Student: What kind of surface does this antibody Fv cover on its target, the TonB C-terminal domain-containing protein from Sphingomonas?

Tutor: It covers a set of beta strands and nearby loops, where nonpolar side chains mix with charged and polar ones. All the structures and binding effects we discuss come from a computer model's assessment of the interface, with nothing measured.

Student: Here are the sequences, numbered sequentially along each chain rather than by an antibody scheme.

Target: MLQAVLTFALLASAGKATSAQLISVQLDYPPTALRARSEGVVAFEVKLAKNGKVIGCRVTQTSDHADLDQQTCSQLRKTAQFKPALDLMGKPVSTTYAGRLRWQLPRSAPETVPVTVPQ

Starting Fv: VH: EVQLVQSGAEVKKPGASVKVSCKASGYTFTSRKYHWVRQAPGQGLEWIGGISTYSGKTFYRRKFQGRVTMTADTSTSTVYMELSSLRSEDTAVYYCARTRYTQQYFAYWGQGTLVTVSS VL: DVQVTQSPSSLSASVGDRVTITCRSSESLKDIQGWNGLSWYLHKPGKAPQLLIYEASNRASGVPDRFSGSGSGTDFTLTISSLQPEDFATYYCQQHFMGPYTFGQGTKVEIK

Computed backbone of the complex, before any changes:
């Protein structure tokens, strides 16, 4: 099982407006994508409740692989932990968070890359 | 080794269409992303769009939406870009490029095809 | 759209000089896993562009050690430690973080 956990350092800001921050997310490679050796980048947008819980997720730019796209939002909904956004009074607010996720398999031996130079 | 060989130079009148080919050899044609980039005289590089040979899905820069069509033919290992309703400002050298695996940077480039649009 | 802007637009240098080109992005190019979606290319008239650096700091296969890339997020640098005669060309950065995959306007490196 291929897993990845992302953790961000939180900027401390007592009593000031702050944006939501992703603390962690678990990423399990979908078996269909593993078998097909699918890779790609998914751009996403999540809607966060006042408590930082993911209450919506959409893919804003496809990886060109439906299974990777679907897994991105599934994993964000199930496993993502966010620090809530705060307003100017320091109160939690609902918000959106946009991000990009790369699905990448462990690399095989490096592909030799000849540069094609026309004469 | 990967080679991308493009079709020869074209001279077109305004309002016509042009279809440029890019034949890939050396590695598996499918499961790759191919892109088109142009350089007009005195200008920098401009990304036009791309096509996935996984799904056949295309994505185009907005300024070309409605005028560009990208296709792929697996039987000949060839990708195509067709640009319609040509204008004098479409005069440029057109390059095809391929990413390494499913990554997004352009590791392999064709030799370029000069398209001249003049009345 | 994500814009990338190069500096300088052109420069004159002699063989053996150290050359530094910067690329600035209108948005962070760092994904949630810490990878930067920025590449550098070399382009000579009449020739295909050539990939030099991918993911901000990785040299492409066959690219000489004098080329190096650095930076993260919004600020990136291409450095040529000792300019060679074959290095007089136009250099482009490109963001490939989010489509459309935009290029910088280019930096022309000319012989002094």
């Amino acid at each position: 099982m291929l897993q990845a956990v992302l953790t961000f350092a939180l900027l401390a800001s007592a009593g000031k407006a702050t944006s939501a921050q992703l603390i962690s997310v678990q990423l399990d490679y979908p078996p269909t994508a593993l078998r097909a050796r699918s890779e790609g980048v998914v751009a996403f947008e999540v809607k966060l409740a006042k408590n930082g819980k993911v209450i919506g997720c959409r893919v804003t730019q496809t990886s060109d692989h439906a299974d990777l796209d679907q897994q991105t939002c599934s994993q964000l909904r199930k496993t993502a932990q966010f620090k809530p956004a705060l307003d100017l009074m320091g109160k939690p607010v609902s918000t959106t968070y946009a991000g990009r996720l790369r699905w990448q398999l462990p690399r095989s031996a490096p592909e030799t890359v000849p540069v094609t130079v026309p004469q | 080794e990967v080679q991308l060989v493009q079709s020869g130079a074209e001279v077109k009148k305004p309002g016509a269409s042009v279809k440029v080919s890019c034949k890939a050899s050396g590695y598996t044609f499918t499961s790759r992303k191919y892109h088109w980039v142009r350089q007009a005289p005195g200008q920098g590089l401009e990304w036009i769009g791309g096509i996935s040979t996984y799904s056949g899905k295309t994505f185009y820069r907005r300024k070309f939406q409605g005028r560009v069509t990208m296709t792929a033919d697996t039987s000949t290992s060839t990708v195509y870009m067709e640009l319609s309703s040509l204008r004098s400002e479409d005069t440029a050298v057109y390059y095809c490029a391929r990413t390494r695996y499913t990554q997004q940077y352009f590791a392999y480039w064709g030799q370029g095809t000069l398209v001249t649009v003049s009345s | 759209d994500v814009q990338v802007t190069q500096s300088p637009s052109s420069l004159s240098a002699s063989v053996g000089d150290r050359v530094t080109i910067t690329c600035r992005s209108s948005e962070s190019l760092k994904d949630i896993q810490g990878w930067n979606g920025l590449s550098w290319y070399l382009h000579k008239p009449g020739k295909a562009p050539q990939l030099l650096i991918y993911e901000a700091s990785n040299r492409a296969s066959g690219v000489p050690d004098r080329f190096s890339g650095s930076g993260s997020g919004t600020d990136f640098t291409l450095t040529i430690s000792s300019l060679q005669p074959e290095d007089f060309a136009t250099y482009y950065c490109q963001q490939h973080f989010m489509g459309p995959y935009t290029f910088g306007q280019g930096t022309k490196v000319e012989i002094k």

The starting Fv is the current lead until a candidate beats it. What happens with VL M98Y?

Tutor: The modelled interaction gets weaker, so Met98 stays. The mutation puts a rigid aromatic ring in place of a flexible side chain in CDR-L3. Neither this candidate nor the starting Fv can be placed reliably on the target, so contacts cannot explain the difference.

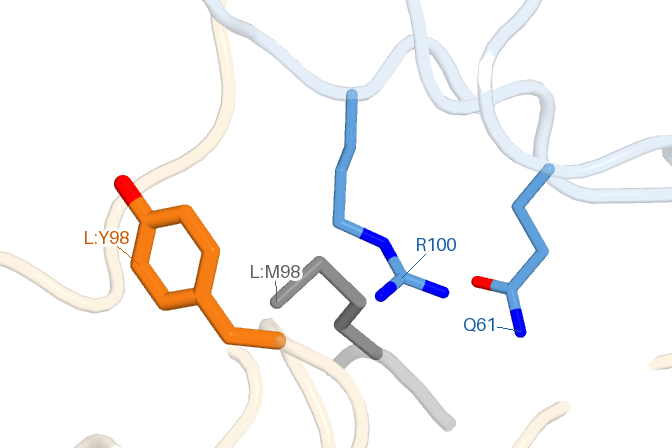
VL M98Y is shown with target Gln61 and Arg100, with the old side chain in gray, the new one in orange and target residues in blue. Each close-up shows one of several predicted models, with close polar atoms joined by dashes; the text goes by what most predictions agree on, which may be fewer bonds.

Student: What about VH Y101K, in CDR-H3?

Tutor: That strengthens the modelled interaction, and the candidate becomes the current lead. With tyrosine there is no dependable pose, whereas the lysine forms a salt bridge with target Glu39. Pairing a positive charge with that acidic loop residue may help settle the Fv in place.

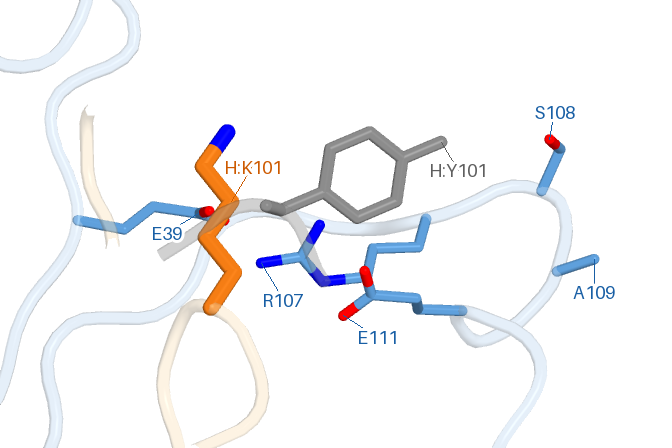
VH Y101K is shown with target Glu39, Arg107 and Glu111.

Student: How does VL Q33N/W35E do on top of that?

Tutor: The modelled interaction is stronger again, and both CDR-L1 mutations carry forward. VL Gln33 lies against target Leu101 and Arg102 and hydrogen-bonds to the Arg102 backbone. The shorter asparagine keeps the Arg102 contacts but gives up Leu101. VL Trp35 simply rests on Arg102, while glutamate forms a salt bridge with it, and VH Thr102 now meets that arginine too. Charge pairing is a plausible reason for the gain, but neither mutation is tested alone.

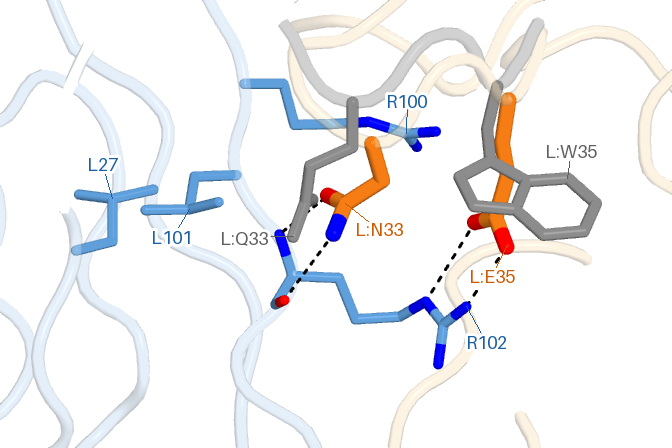
VL Q33N/W35E is shown with target Leu27, Arg100, Leu101 and Arg102.

Student: And VH K57R together with VL F97Y?

Tutor: The pair weakens the modelled interaction and is dropped. In CDR-H2, VH Lys57 only grazes target Thr62, and arginine sits more fully against it. In CDR-L3, tyrosine keeps the phenylalanine's contacts with target Gly99 and Arg100 and adds backbone-mediated hydrogen bonding with Arg100. However, the pose shifts, and VH Gln104 loses touch with target Val41. That rearrangement may outweigh the local gains, though we cannot assign it to either mutation.

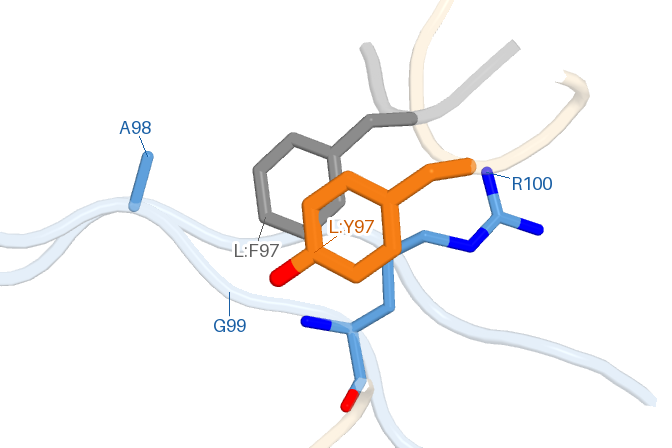
VL F97Y is shown with target Ala98, Gly99 and Arg100.

Student: What comes of combining VH Y54Q with VL I32E?

Tutor: A far weaker modelled interaction, with no reliable pose, so neither is kept. In the current lead, VH Tyr54 of CDR-H2 leans on target Asp64 and His65. VL Ile32 of CDR-L1 nestles among target Leu22, Phe44 and Leu101, while its backbone hydrogen-bonds to that of Arg100. Putting a charge in that greasy patch is probably costly, but losing the tyrosine ring could contribute as well.

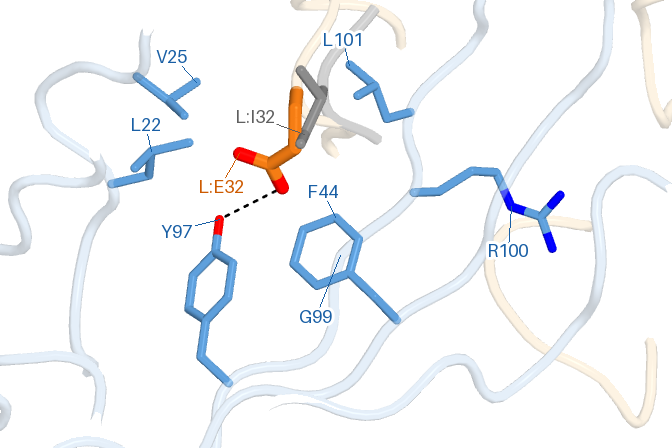
VL I32E is shown with target Leu22, Phe44, Arg100 and Leu101.

Student: What does VL K30L do, also in CDR-L1?

Tutor: It makes the modelled interaction stronger, and leucine joins the current lead. Neither the charged lysine nor the nonpolar leucine has a persistent contact with the target, so the contacts leave this gain unexplained.

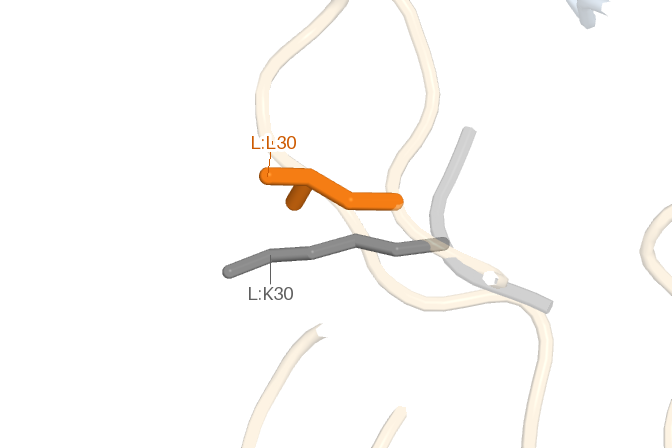
VL K30L is shown with no target residue close enough to draw.

Student: How about VH Y54D on its own?

Tutor: The modelled interaction weakens, and the tyrosine is retained. Its ring lies against target Asp64 and His65, whereas aspartate makes no lasting contact. The lost packing is a likely cause, and a negative charge near Asp64 may add repulsion.

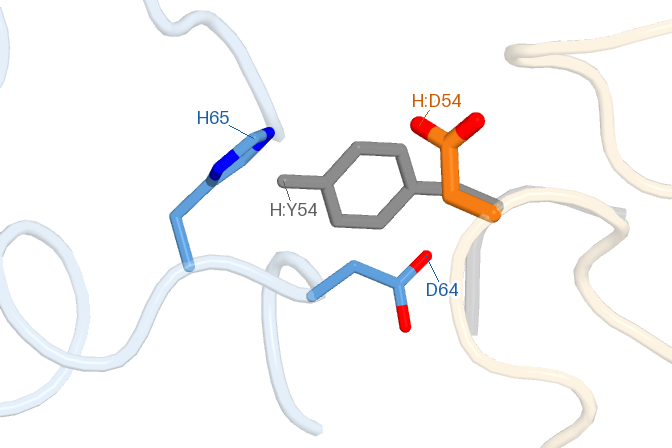
VH Y54D is shown with target Asp64 and His65.

Student: Suppose the candidate carries VH T102W and VL H96Q?

Tutor: Then the modelled interaction is weaker, and the current lead stands. VH Thr102, in CDR-H3, touches target Glu39 and Arg102 and hydrogen-bonds to target Gln104. Tryptophan spreads over those residues plus Gly40 and Val41, hydrogen-bonding to Glu39 instead. In CDR-L3, glutamine keeps the backbone hydrogen bond from VL His96 to target Arg100 but loses the side-chain one. The salt bridge from VL Glu35 to target Arg102 also disappears. Broader coverage seems not to repay these polar losses, though the two mutations' effects cannot be separated.

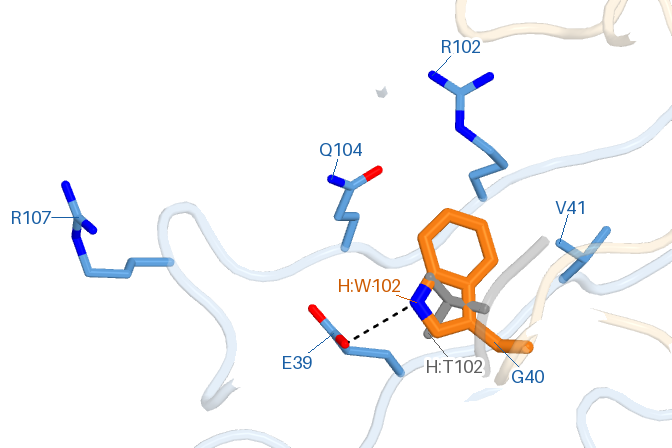
VH T102W is shown with target Glu39, Gly40, Val41, Arg102 and Gln104.

Student: What is the result for VL G37W?

Tutor: The modelled interaction becomes much weaker, so glycine stays. This CDR-L1 residue just brushes target Arg100, and with tryptophan the Fv has no trustworthy placement. There may be no room for a large ring, or the loop may need a backbone shape that glycine allows.

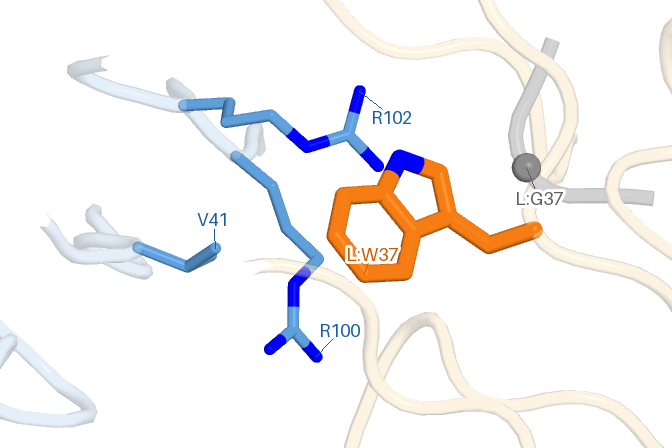
VL G37W is shown with target Val41, Arg100 and Arg102.

Student: And VH Q104V, in CDR-H3?

Tutor: The modelled interaction is about the same, and the mutation is not adopted. Glutamine and valine both sit against target Val41, so that contact appears not to need the amide. VH Thr102 loses its contact with target Arg102, with little net effect.

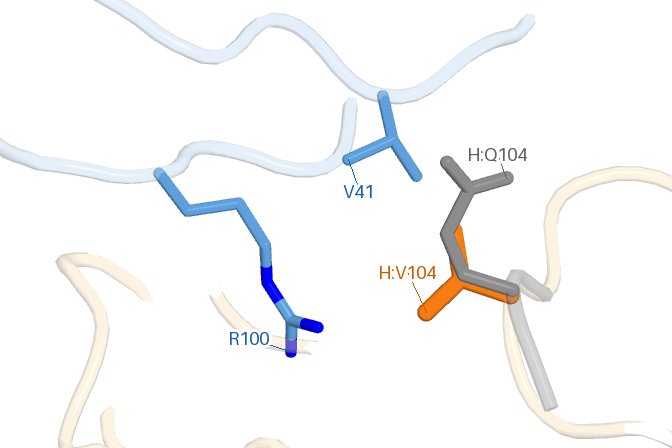
VH Q104V is shown with target Val41 and Arg100.

Student: Where does VL S61T leave things?

Tutor: It leaves the modelled interaction essentially unchanged, and serine remains. Neither residue at this CDR-L2 position engages the target consistently, which may be why an extra methyl group matters so little.

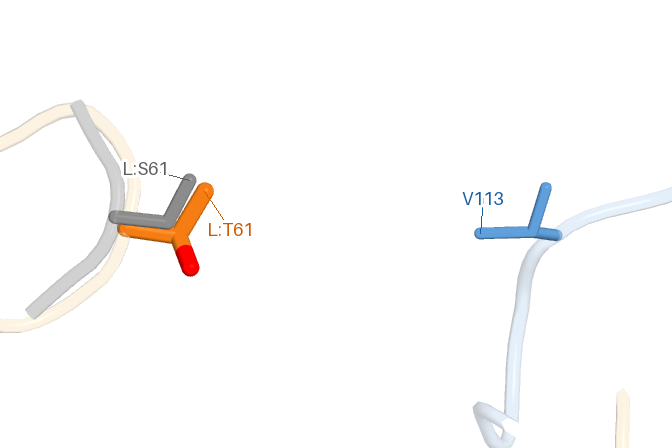
VL S61T is shown with target Val113.

Student: How does VL D31W fare?

Tutor: It weakens the modelled interaction greatly and is discarded. VL Asp31, in CDR-L1, lies against target Arg100 and forms a salt bridge with it. With tryptophan, the pose becomes uncertain. The mutation removes a complementary charge and adds considerable bulk, and either could hurt.

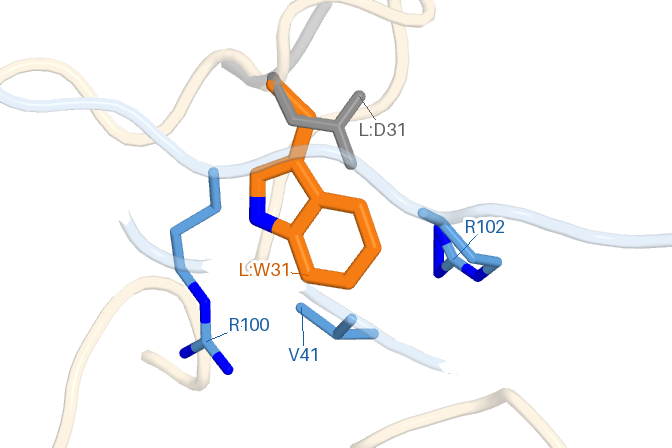
VL D31W is shown with target Val41, Arg100 and Arg102.

Student: What about VL Y101A, in CDR-L3?

Tutor: The modelled interaction gets weaker, so the current lead keeps its tyrosine. The ring makes only glancing contact with target Gln61, and alanine has none that persists. Yet VL His96 also loses its hydrogen bonds to target Arg100, and VL Gly99 loses its backbone bond to Gln61. This suggests that the tyrosine braces the loop so its neighbours can reach the target.

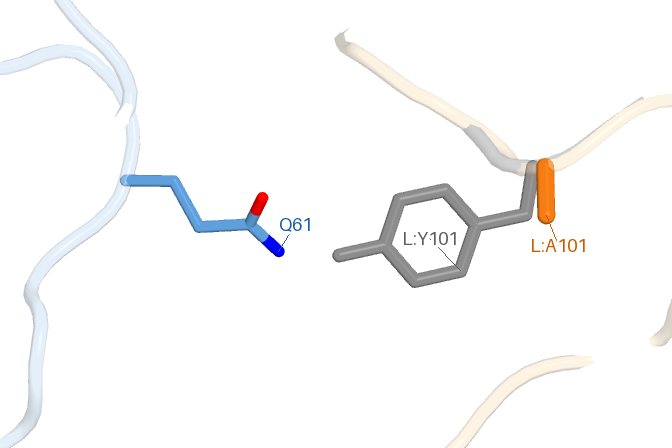
VL Y101A is shown with target Gln61.

Student: What happens with VL H96D?

Tutor: The modelled interaction grows stronger, making this candidate the current lead. Aspartate preserves the backbone hydrogen bond to target Arg100 and replaces histidine's side-chain hydrogen bond with a salt bridge. A full negative charge probably suits the arginine better, which also fits the neutral glutamine keeping only the backbone bond earlier.

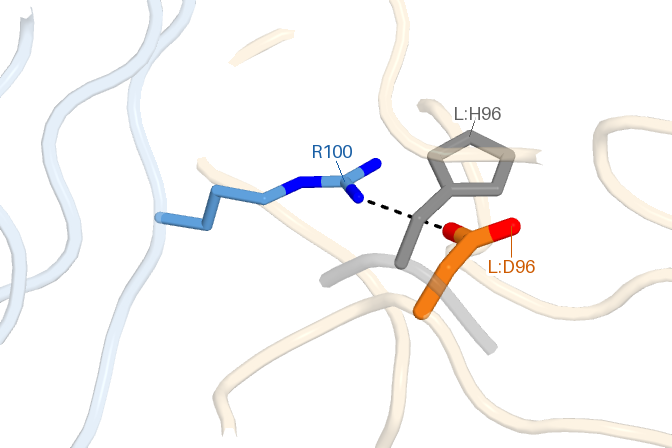
VL H96D is shown with target Arg100.

Student: And VL D31G in that background?

Tutor: It gives a weaker modelled interaction, so Asp31 stays. Glycine gives up the salt bridge and close packing with target Arg100, scarcely reaching it, and VH Arg32 loses its salt bridge to target Glu111. Since both a tiny and a bulky replacement do worse, the aspartate itself seems to matter, even with VL Asp96 present.

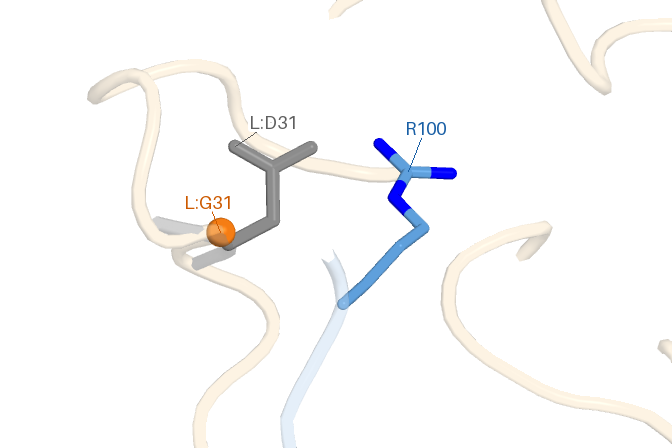
VL D31G is shown with target Arg100.

Student: Which candidate ranks highest overall?

Tutor: The one carrying VH Y101K and VL K30L/Q33N/W35E/H96D. Its modelled interaction is far stronger than that of the starting Fv, and its interface is predicted with confidence.

Final Fv: VH: EVQLVQSGAEVKKPGASVKVSCKASGYTFTSRKYHWVRQAPGQGLEWIGGISTYSGKTFYRRKFQGRVTMTADTSTSTVYMELSSLRSEDTAVYYCARTRKTQQYFAYWGQGTLVTVSS VL: DVQVTQSPSSLSASVGDRVTITCRSSESLLDINGENGLSWYLHKPGKAPQLLIYEASNRASGVPDRFSGSGSGTDFTLTISSLQPEDFATYYCQQDFMGPYTFGQGTKVEIK

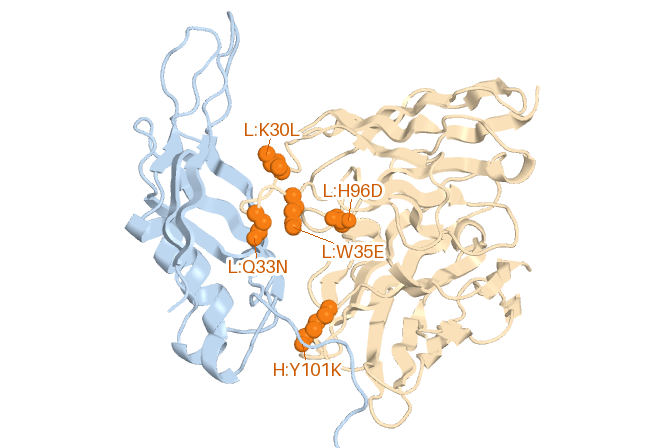
The whole final complex is shown with the target in pale blue, the binder in pale orange and the side chains that differ from the start as orange spheres.

Student: So what does this target want from a binder?

Tutor: The predictions favor acidic side chains facing its strand arginines: VL Asp31 and Asp96 at target Arg100, and VL Glu35, accompanied by Asn33, at target Arg102. They also favor nonpolar packing along the strands, with VL Ile32 against target Leu22, Phe44 and Leu101, and VL Phe97 and Met98 around target Ala98. VL Gly99 and Tyr101 hydrogen-bond to target Gln61 in the final complex.

On the target's loops, the favored arrangement has aromatic VH Tyr54 over target Asp64 and His65, with VH Ser52 and Ser55 hydrogen-bonding to Asp64. VH Arg32 and Arg98 pair with target Glu111, and VH position 104 accepts glutamine or valine against target Val41. VH Lys101 and VL Leu30 are favored too, although the lysine's salt bridge to target Glu39 is not among the final contacts and the leucine's benefit is unexplained.

The predictions argue against removing the acid at VL 31, putting bulk at VL 37, or stripping the ring from VH 54 or VL 101. A charge at VL 32 is also suspect, though it appears only in a paired change. Larger side chains that add local contacts deserve caution whenever contacts elsewhere are lost.